The target is a DUF4375 domain-containing protein from Actinomycetes.

Target sequence: MTSPESESILAYAADLTREDVTTLETFLNTQLGRVYEVVGETGETSFAMQSLLILVSDSAGFLHGLLRLEQPDSWQRAAIVREWQRLRSTAHPFNHCEGFNYDRWWNQVQHYDATDERAESERIIRLADETVLDEGSAPTE

Starting binder sequence, the first baseline: MSKEEIRDLRSLIKHSVAMGEFEFAKSLIEEYPEMVEGGYLSKATLRVFEWGMDKVDNGIEISPEELAAKIAEVLAEQ

Here is the predicted structure of the unmutated complex.
């Protein structure tokens, strides 16, 4: 059984499906399209709405392409996480609108999978240890 | 290739080039040569890709700032 309800809370980007992306993209296009119709085709608000629609389309297209990869490597896994977070955070102001998917879009998704989460935790610990040993170091960018 | 597949691959190649992942972009183009032969990739994407592959072929590293500058240059020429 592939019930969306019991398995539906999204914790890792490895569990994303192309349907997740399509559904979120469609929701965003609907909500942003309604706002765009109200503000009309001229003025600064109209230009801002056009820019948002372009960014949504661009991010969704990239994410759709990434999800075709059967074995994404490190940068691809990071890109999947980043693009999903970008799209879902764009939807958050519309969380009161019909069709908002609280199970899939509400929580932050910060890692591709548990392996990547563990690797990031280990890297943070290693950097913290190095900072303590190098107490004379000035922060750089 | 389906229209959906073309769209997805176009976007994946474009973004890979924009991120400086030129060898990955090359691998996609080699696997799906119709993306170039069919004209599905923009002139801008191809120009940045060719520039980037020239650097890779000569063992020259590309900084993020240099890549951003090249992209801006190519887009300004349109």
């Amino acid at each position: 059984m592939t019930s969306p309800e019991s398995e539906s809370i999204l914790a890792y980007a490895a569990d994303l499906t192309r349907e997740d992306v399509t559904t979120l993209e469609t929701f965003l296009n609907t909500q942003l399209g309604r706002v765009y119709e109200v503000v009309g085709e001229t003025g600064e608000t109209s230009f801002a709405m056009q820019s948002l629609l372009i960014l949504v389309s661009d991010s969704a297209g990239f994410l759709h392409g990434l999800l075709r990869l059967e074995q994404p490597d490190s940068w691809q896994r990071a890109a999947i996480v980043r693009e999903w977070q970008r799209l879902r955070s764009t939807a958050h102001p519309f969380n009161h609108c019909e069709g908002f998917n609280y199970d899939r879009w509400w929580n932050q998704v910060q890692h591709y999978d548990a392996t990547d989460e563990r690797a990031e935790s280990e890297r943070i610990i290693r950097l913290a240890d190095e900072t303590v040993l190098d107490e004379g170091s000035a922060p750089t960018e | 290739m389906s229209k959906e597949e073309i769209r997805d691959l176009r976007s994946l190649i474009k973004h890979s080039v924009a991120m400086g992942e030129f060898e990955f972009a090359k691998s996609l183009i080699e696997e799906y040569p119709e993306m170039v032969e069919g004209g599905y990739l923009s002139k801008a994407t191809l120009r940045v890709f060719e520039w980037g592959m020239d650097k890779v072929d000569n063992g020259i590293e590309i900084s993020p700032e240099e890549l951003a500058a090249k992209i801006a240059e190519v887009l300004a020429e349109q």

The structures and effects below are computed, not measured: they are what a structure prediction model leads us to expect, and real binding may differ.

## Step 1: F24H in the binder

F24H in the binder was expected to lower affinity for the target, and by a wide margin. The baseline therefore remained the starting design. Position 24 sits in the binder's second helix, where F24 rested against L69, W75 and Q76 of the target. The modelled H24 kept its contacts with W75 and Q76 but lost L69, and it picked up a hydrogen bond and packing with target D73 instead. A likely reason for the drop is polarity: histidine is smaller and more polar than phenylalanine, so it is a weaker partner for a greasy surface made by a leucine and a tryptophan. The new hydrogen bond did not appear to make up for that.

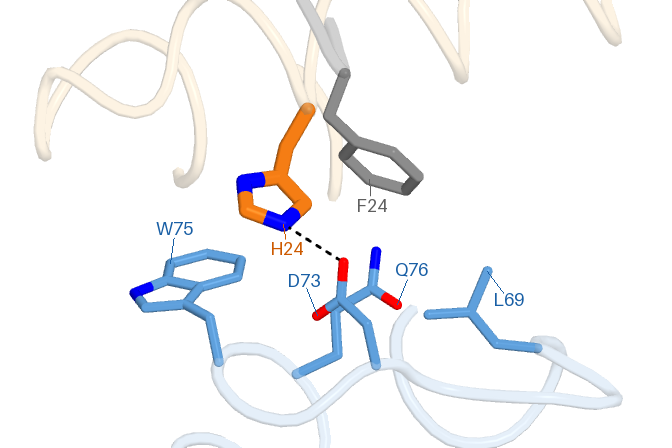
Close-up of F24H, with the old side chain in gray, the new one in orange and target residues L69, D73, W75 and Q76 in blue. Throughout, dashed lines are the polar contacts of just the one model drawn; the discussion ignores those that don't recur across predictions.

## Step 2: E21W in the binder

With E21W introduced, the predicted affinity of the binder for the target fell. The starting design stayed the baseline. Residue 21 lies in the loop between the binder's first two helices. E21 had hydrogen-bonded to target W75 and packed against it. W21 touched more of the target, reaching F62, W75, Q76 and A79, yet the prediction was still worse. Changes elsewhere may explain this. Binder residues E5 and D8 no longer packed against target R68, and M19 lost its contact with W75, while R7 and S11 gained contacts around S57, D58 and G61. One inference is that so bulky a side chain disturbed its neighbors more than its own contacts repaid.

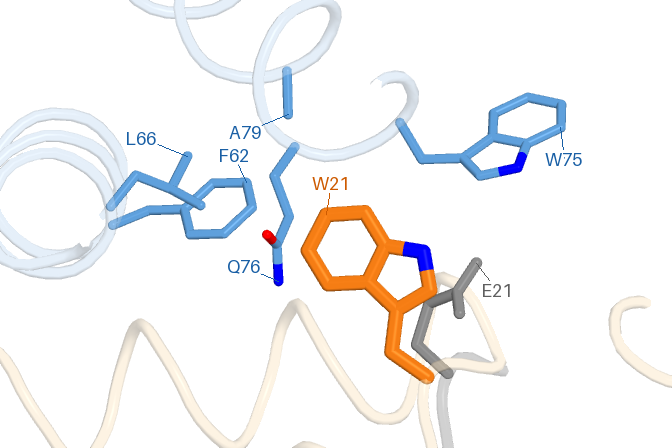
Close-up of E21W, old side chain gray and new one orange, with target residues F62, L66, W75, Q76 and A79 in blue.

## Step 3: F24L in the binder

If F24L was made, the binder was predicted to bind the target far worse. The starting design was kept as the baseline. This substitution returned to the second-helix position that faces L69, W75 and Q76 of the target. Leucine is hydrophobic, as phenylalanine is, but it is smaller and has no aromatic ring. The model could not place this variant on the target with confidence, so there are no new contacts to read. The result suggests that greasiness alone was not enough here, and that the size or the ring of F24 mattered too.

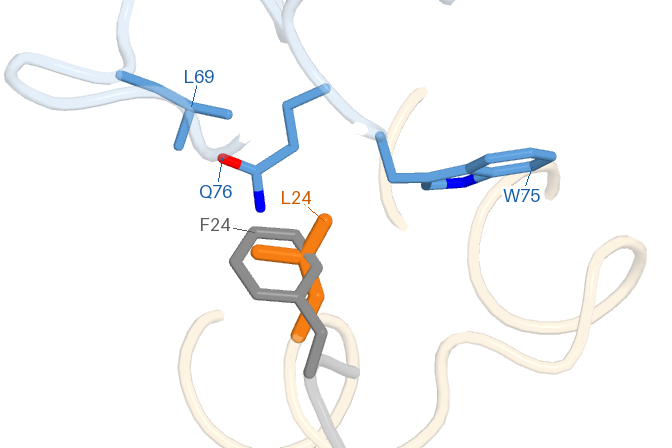
Close-up of F24L, old side chain gray and new one orange, with target residues L69, W75 and Q76 in blue.

## Step 4: F24N in the binder

F24N in the binder was expected to lower affinity for the target. The baseline was again unchanged. Asparagine is small and polar, and the modelled N24 gave up all of F24's packing against target L69, W75 and Q76. What it had in exchange was a single hydrogen bond to target D73. As with histidine at this position, a polar contact with D73 seemed a poor trade for the lost hydrophobic surface.

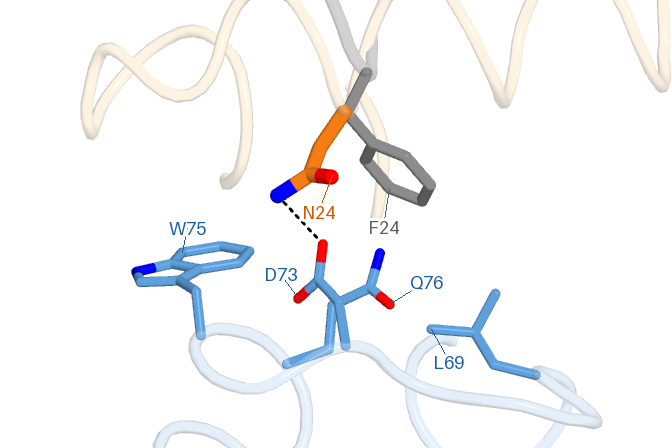
Close-up of F24N, old side chain gray and new one orange, with target residues L69, D73, W75 and Q76 in blue.

## Step 5: E21K in the binder

With E21K introduced, the predicted affinity of the binder for the target rose. The design carrying K21 became the new baseline. In the loop after the first helix, the substitution replaced a negative charge with a positive one. K21 still packed against target W75, though the hydrogen bond that E21 had made to it was gone. Nearby, R7 of the binder gained a hydrogen bond to target S57 and packing on G61, while S11 exchanged its hydrogen bond to the backbone of F62 for packing against that residue. D8 stopped packing on R68. A possible reason for the gain is that a positive charge sits well beside an aromatic ring, but the shifts at R7 and S11 may have contributed as well.

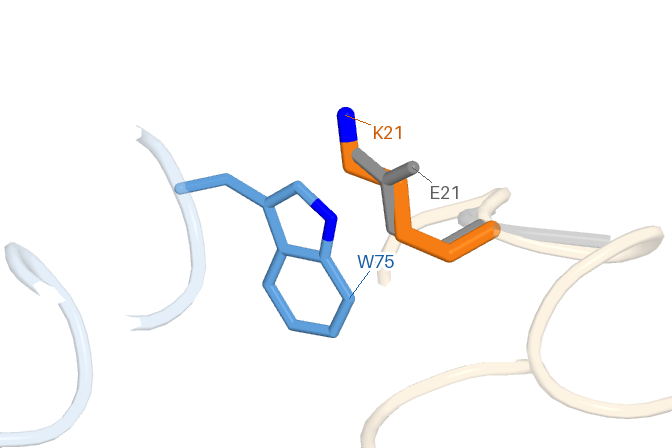
Close-up of E21K, old side chain gray and new one orange, with target residue W75 in blue.

## Step 6: K21Y in the binder

If K21Y was made, the binder was predicted to bind the target far worse. The K21 design remained the baseline. Y21 still packed against target W75, and S11 of the binder regained its hydrogen bond to the backbone of F62, so the contacts alone do not account for so large a drop. What did disappear was lysine's positive charge. That fits the idea that the charge was useful next to W75, without proving it.

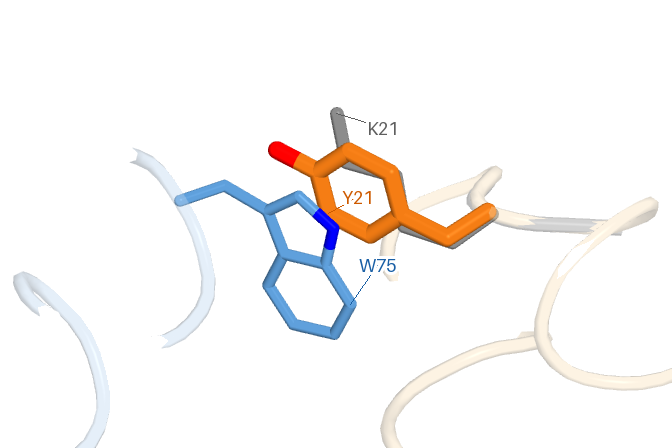
Close-up of K21Y, old side chain gray and new one orange, with target residue W75 in blue.

## Step 7: H15K in the binder

H15K in the binder was expected to lower affinity for the target. The baseline did not change. H15 sits in the first helix, where it hydrogen-bonded to target D58 and packed against both D58 and F62. K15 kept only the packing on F62. Lysine could in principle attract the negatively charged D58, but no such contact appeared in the model. The loss of the hydrogen bond to D58 is the likeliest reason for the weaker prediction.

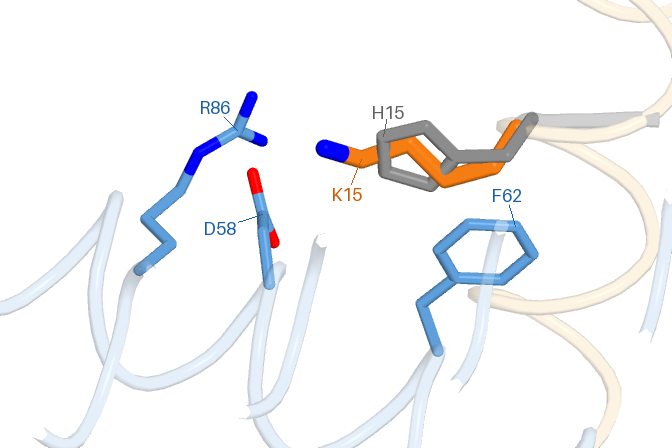
Close-up of H15K, old side chain gray and new one orange, with target residues D58, F62 and R86 in blue.

## Step 8: M19Y in the binder

With M19Y introduced, the predicted affinity of the binder for the target fell. The K21 design was kept. M19 is near the end of the first helix and lay against target W75. Y19 held that contact and added a hydrogen bond to target R82, which looks like an improvement on paper. Meanwhile, H15 of the binder lost its packing on D58, and S11 gained a hydrogen bond to the backbone of F62. Perhaps the bulkier, more rigid tyrosine fitted less easily than the flexible methionine, but the contacts do not settle the matter.

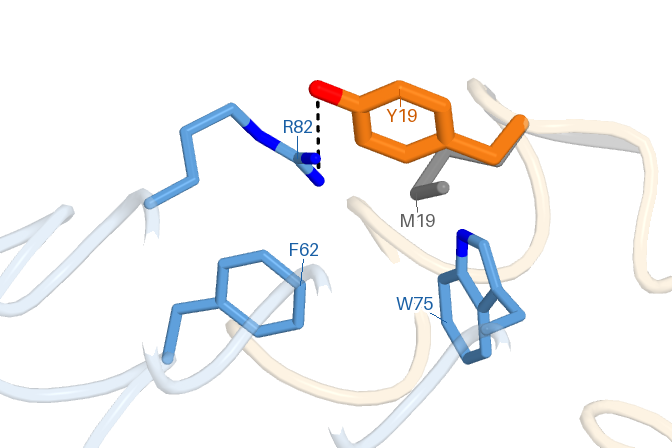
Close-up of M19Y, old side chain gray and new one orange, with target residues F62, W75 and R82 in blue.

## Step 9: D8T in the binder

If D8T was made, the binder was predicted to bind the target far worse. The baseline stood. D8, in the first helix, packed against target H64 and formed a salt bridge with target R68. Threonine carries no charge, so it cannot form that salt bridge. The model gave no reliable placement for the variant, which leaves its contacts unknown, but losing the negative charge opposite R68 is a reasonable explanation.

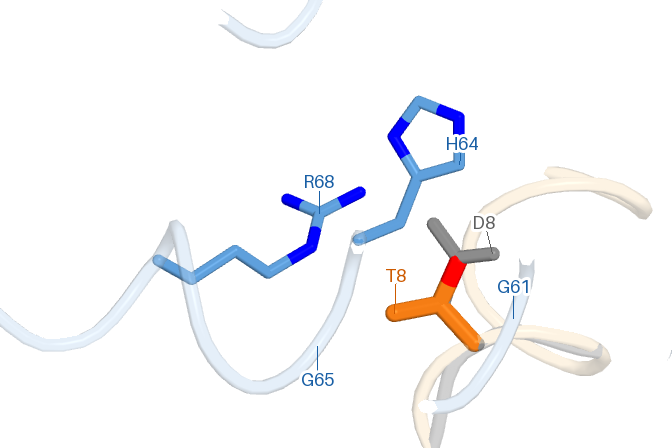
Close-up of D8T, the variant laid onto the earlier design's pose, with the old side chain gray, the new one orange and target residues G61, H64, G65 and R68 in blue.

## Step 10: E5N in the binder

E5N in the binder was expected to leave affinity for the target about the same. The K21 design continued as the baseline. E5 lies near the start of the first helix, at the edge of the interface, and made only slight contact with target R68. N5 formed a hydrogen bond to R68 instead. Asparagine gives up glutamate's negative charge, so the new bond may simply have offset the loss of a weak attraction to the arginine.

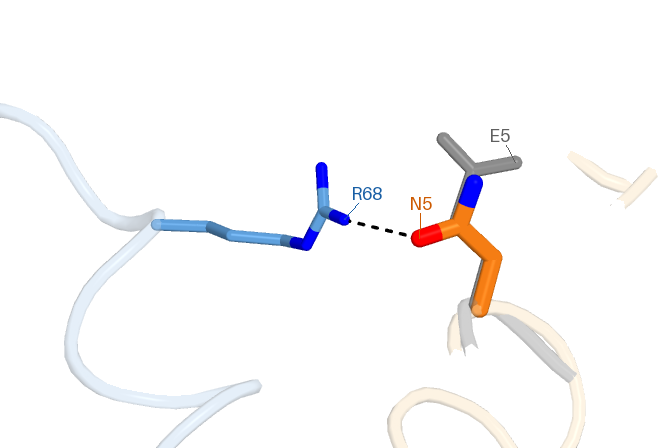
Close-up of E5N, old side chain gray and new one orange, with target residue R68 in blue.

## Step 11: L12H in the binder

With L12H introduced, the predicted affinity of the binder for the target fell sharply. The baseline was retained. L12 sits in the middle of the first helix's contact surface, packed against F62, G65 and L66 of the target. Histidine puts a polar ring where a greasy side chain had been. The model did not settle on a trustworthy pose, so the replacement contacts cannot be described. The mismatch between a polar group and a hydrophobic patch is the probable cause.

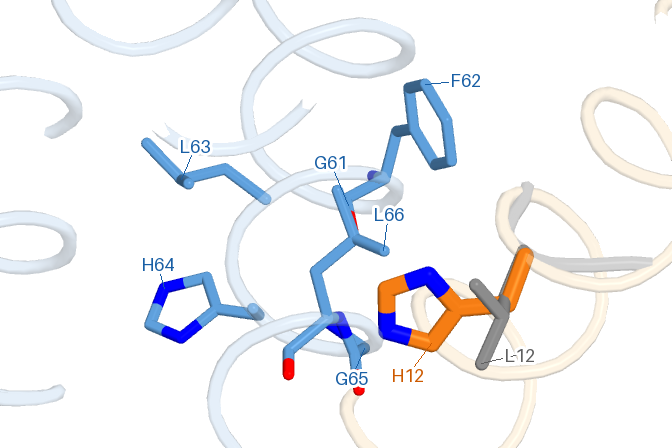
Close-up of L12H, the variant laid onto the earlier design's pose, with the old side chain gray, the new one orange and target residues G61, F62, L63, H64, G65 and L66 in blue.

## Step 12: L12D in the binder

If L12D was made, the binder was predicted to bind the target far worse. The K21 design stayed in place. Aspartate is smaller than leucine and negatively charged, and it would have to sit against the same patch of F62, G65 and L66 on the target. Once more the pose was too uncertain to read contacts from. Burying a charge against hydrophobic side chains is costly, which agrees with the size of the predicted loss.

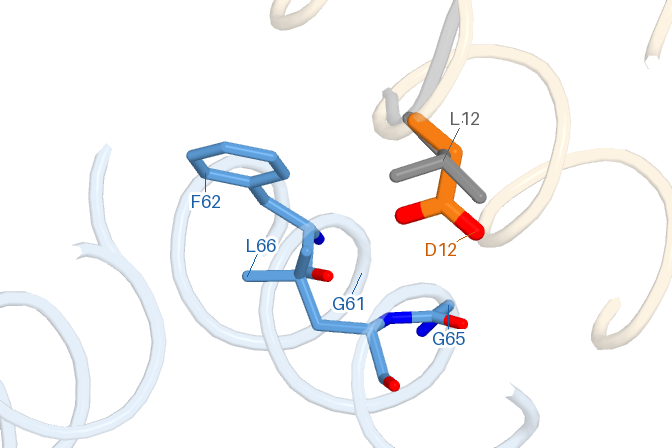
Close-up of L12D, the variant laid onto the earlier design's pose, with the old side chain gray, the new one orange and target residues G61, F62, G65 and L66 in blue.

## Step 13: L12F in the binder

L12F in the binder was expected to raise affinity for the target. The design with both K21 and F12 became the new baseline. F12 kept every contact that L12 had made, with F62, G65 and L66 of the target, and extended to L69. S11 of the binder also gained a hydrogen bond to the backbone of F62. The plainest reading is that phenylalanine stays hydrophobic but is larger, so it covers more of the greasy patch.

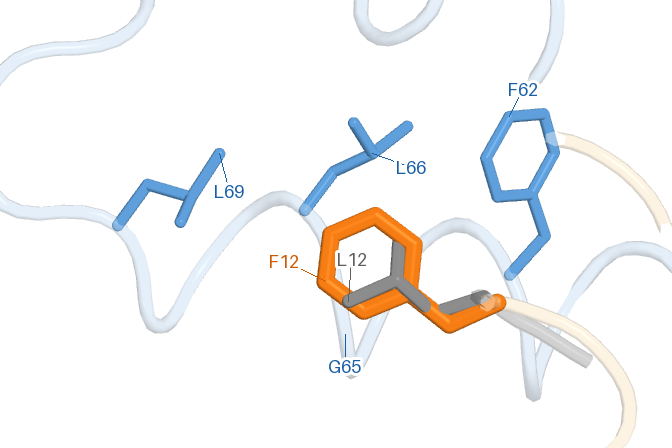
Close-up of L12F, old side chain gray and new one orange, with target residues F62, G65, L66 and L69 in blue.

## Step 14: Y32T in the binder

With Y32T introduced, the predicted affinity of the binder for the target fell sharply. The baseline still carried K21 and F12. Y32 is in a loop beyond the second helix and only grazed target R68, and T32 made no lasting contact with the target at all. So slight a contact does not explain so large a drop. Tyrosine is much larger than threonine, and it may have helped to hold the binder's own fold together, though the contacts cannot show this.

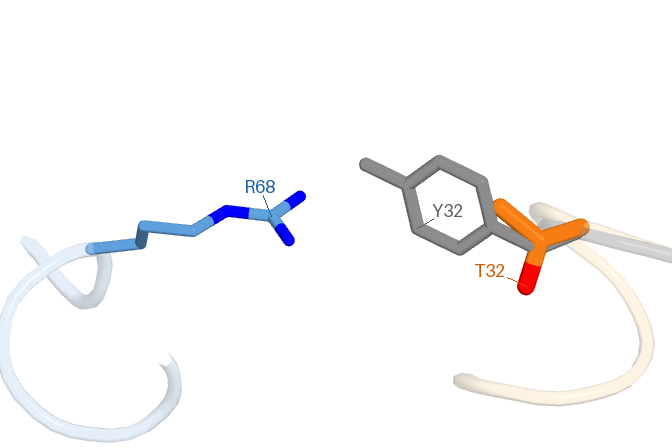
Close-up of Y32T, old side chain gray and new one orange, with target residue R68 in blue.

## Step 15: H15N in the binder

If H15N was made, the binder was predicted to bind the target about equally well. The baseline was left as it was. N15 preserved the hydrogen bond to target D58 and the packing on F62, losing only the packing on D58. Around it, M19 of the binder gained contact with F62, and S11 lost its hydrogen bond to that residue's backbone. Set beside H15K, which lost the bond to D58 and was predicted to be worse, this suggests that the hydrogen bond matters more than the histidine ring.

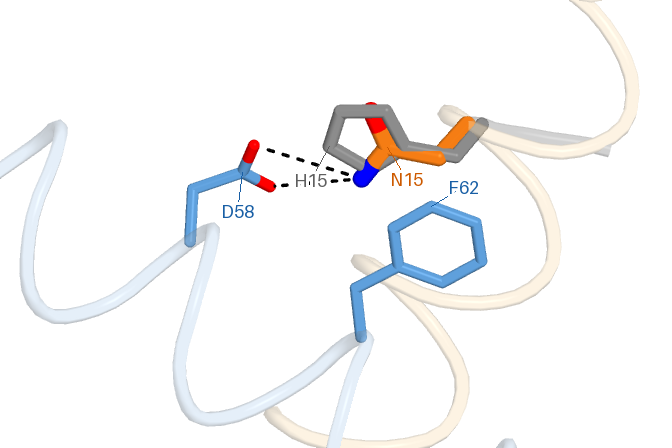
Close-up of H15N, old side chain gray and new one orange, with target residues D58 and F62 in blue.

## Step 16: K43R in the binder

K43R in the binder was expected to leave affinity for the target essentially intact. The baseline was unchanged. Residue 43 is in the fourth helix, and neither lysine nor arginine made steady contact with the target there. The substitution also kept the positive charge, so little reason for a change can be seen.

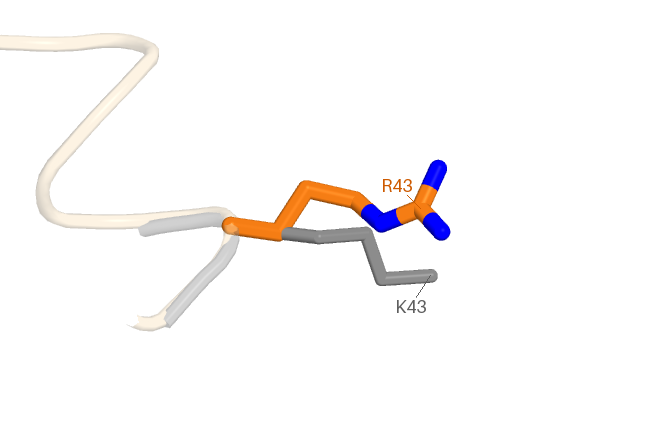
Close-up of K43R, old side chain gray and new one orange, with no target residue close enough to be drawn.

## Step 17: M19L in the binder

With M19L introduced, the predicted affinity of the binder for the target held about steady. The baseline remained the design with K21 and F12. L19 packed against target W75 just as M19 had. Both side chains are hydrophobic and of moderate size, which probably explains why one could stand in for the other, whereas the larger tyrosine was predicted to be worse.

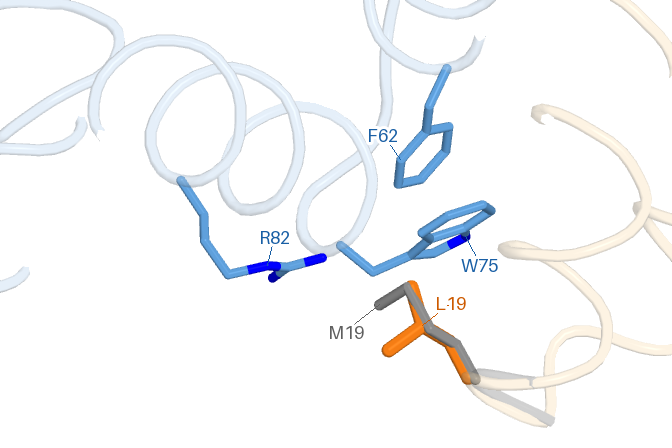
Close-up of M19L, old side chain gray and new one orange, with target residues F62, W75 and R82 in blue.

## The best design

The overall best was the design from step 13, which differs from the start by E21K and L12F. It was predicted to bind far better than the starting design, with a confidently modelled interface.

Final binder sequence: MSKEEIRDLRSFIKHSVAMGKFEFAKSLIEEYPEMVEGGYLSKATLRVFEWGMDKVDNGIEISPEELAAKIAEVLAEQ

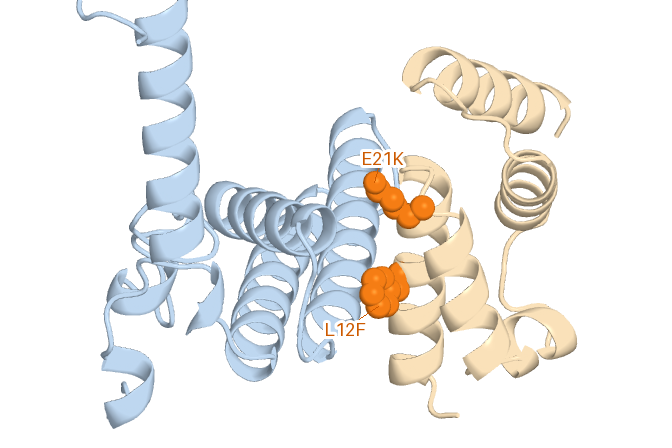
The whole final complex, with the target in pale blue, the binder in pale orange and the side chains that differ from the start shown as orange spheres.

## What this target wants from a binder

The predictions favor a first helix that lays a hydrophobic side chain at position 12 over F62, G65, L66 and L69 of the target. Phenylalanine did better there than leucine, while histidine and aspartate were predicted to be far worse. Position 24 in the second helix also called for phenylalanine, set against W75. Histidine, asparagine and even leucine all lost ground, so polar or smaller side chains are best avoided there.

Around W75, position 19 accepted methionine or leucine about equally, but not tyrosine. At position 21, lysine was favored over glutamate, and both large aromatic residues tried there did worse than the baselines they replaced. The positive charge is a plausible reason, not an established one.

Polar contacts seem to work best at the rim. Position 15 needs a side chain that hydrogen-bonds to D58, as histidine and asparagine did and lysine did not. Position 8 favored aspartate over threonine, probably for its charge near R68, although the final model showed D8 packing only on H64. In that model R7 paired with E25 and bonded to S57, and K14 paired with D58. Neither residue was varied, so their value rests on contacts alone.

Finally, a small contact does not always mean a small effect. Position 5 tolerated asparagine and position 43 tolerated arginine, but Y32 was best left alone, even though it hardly met the target.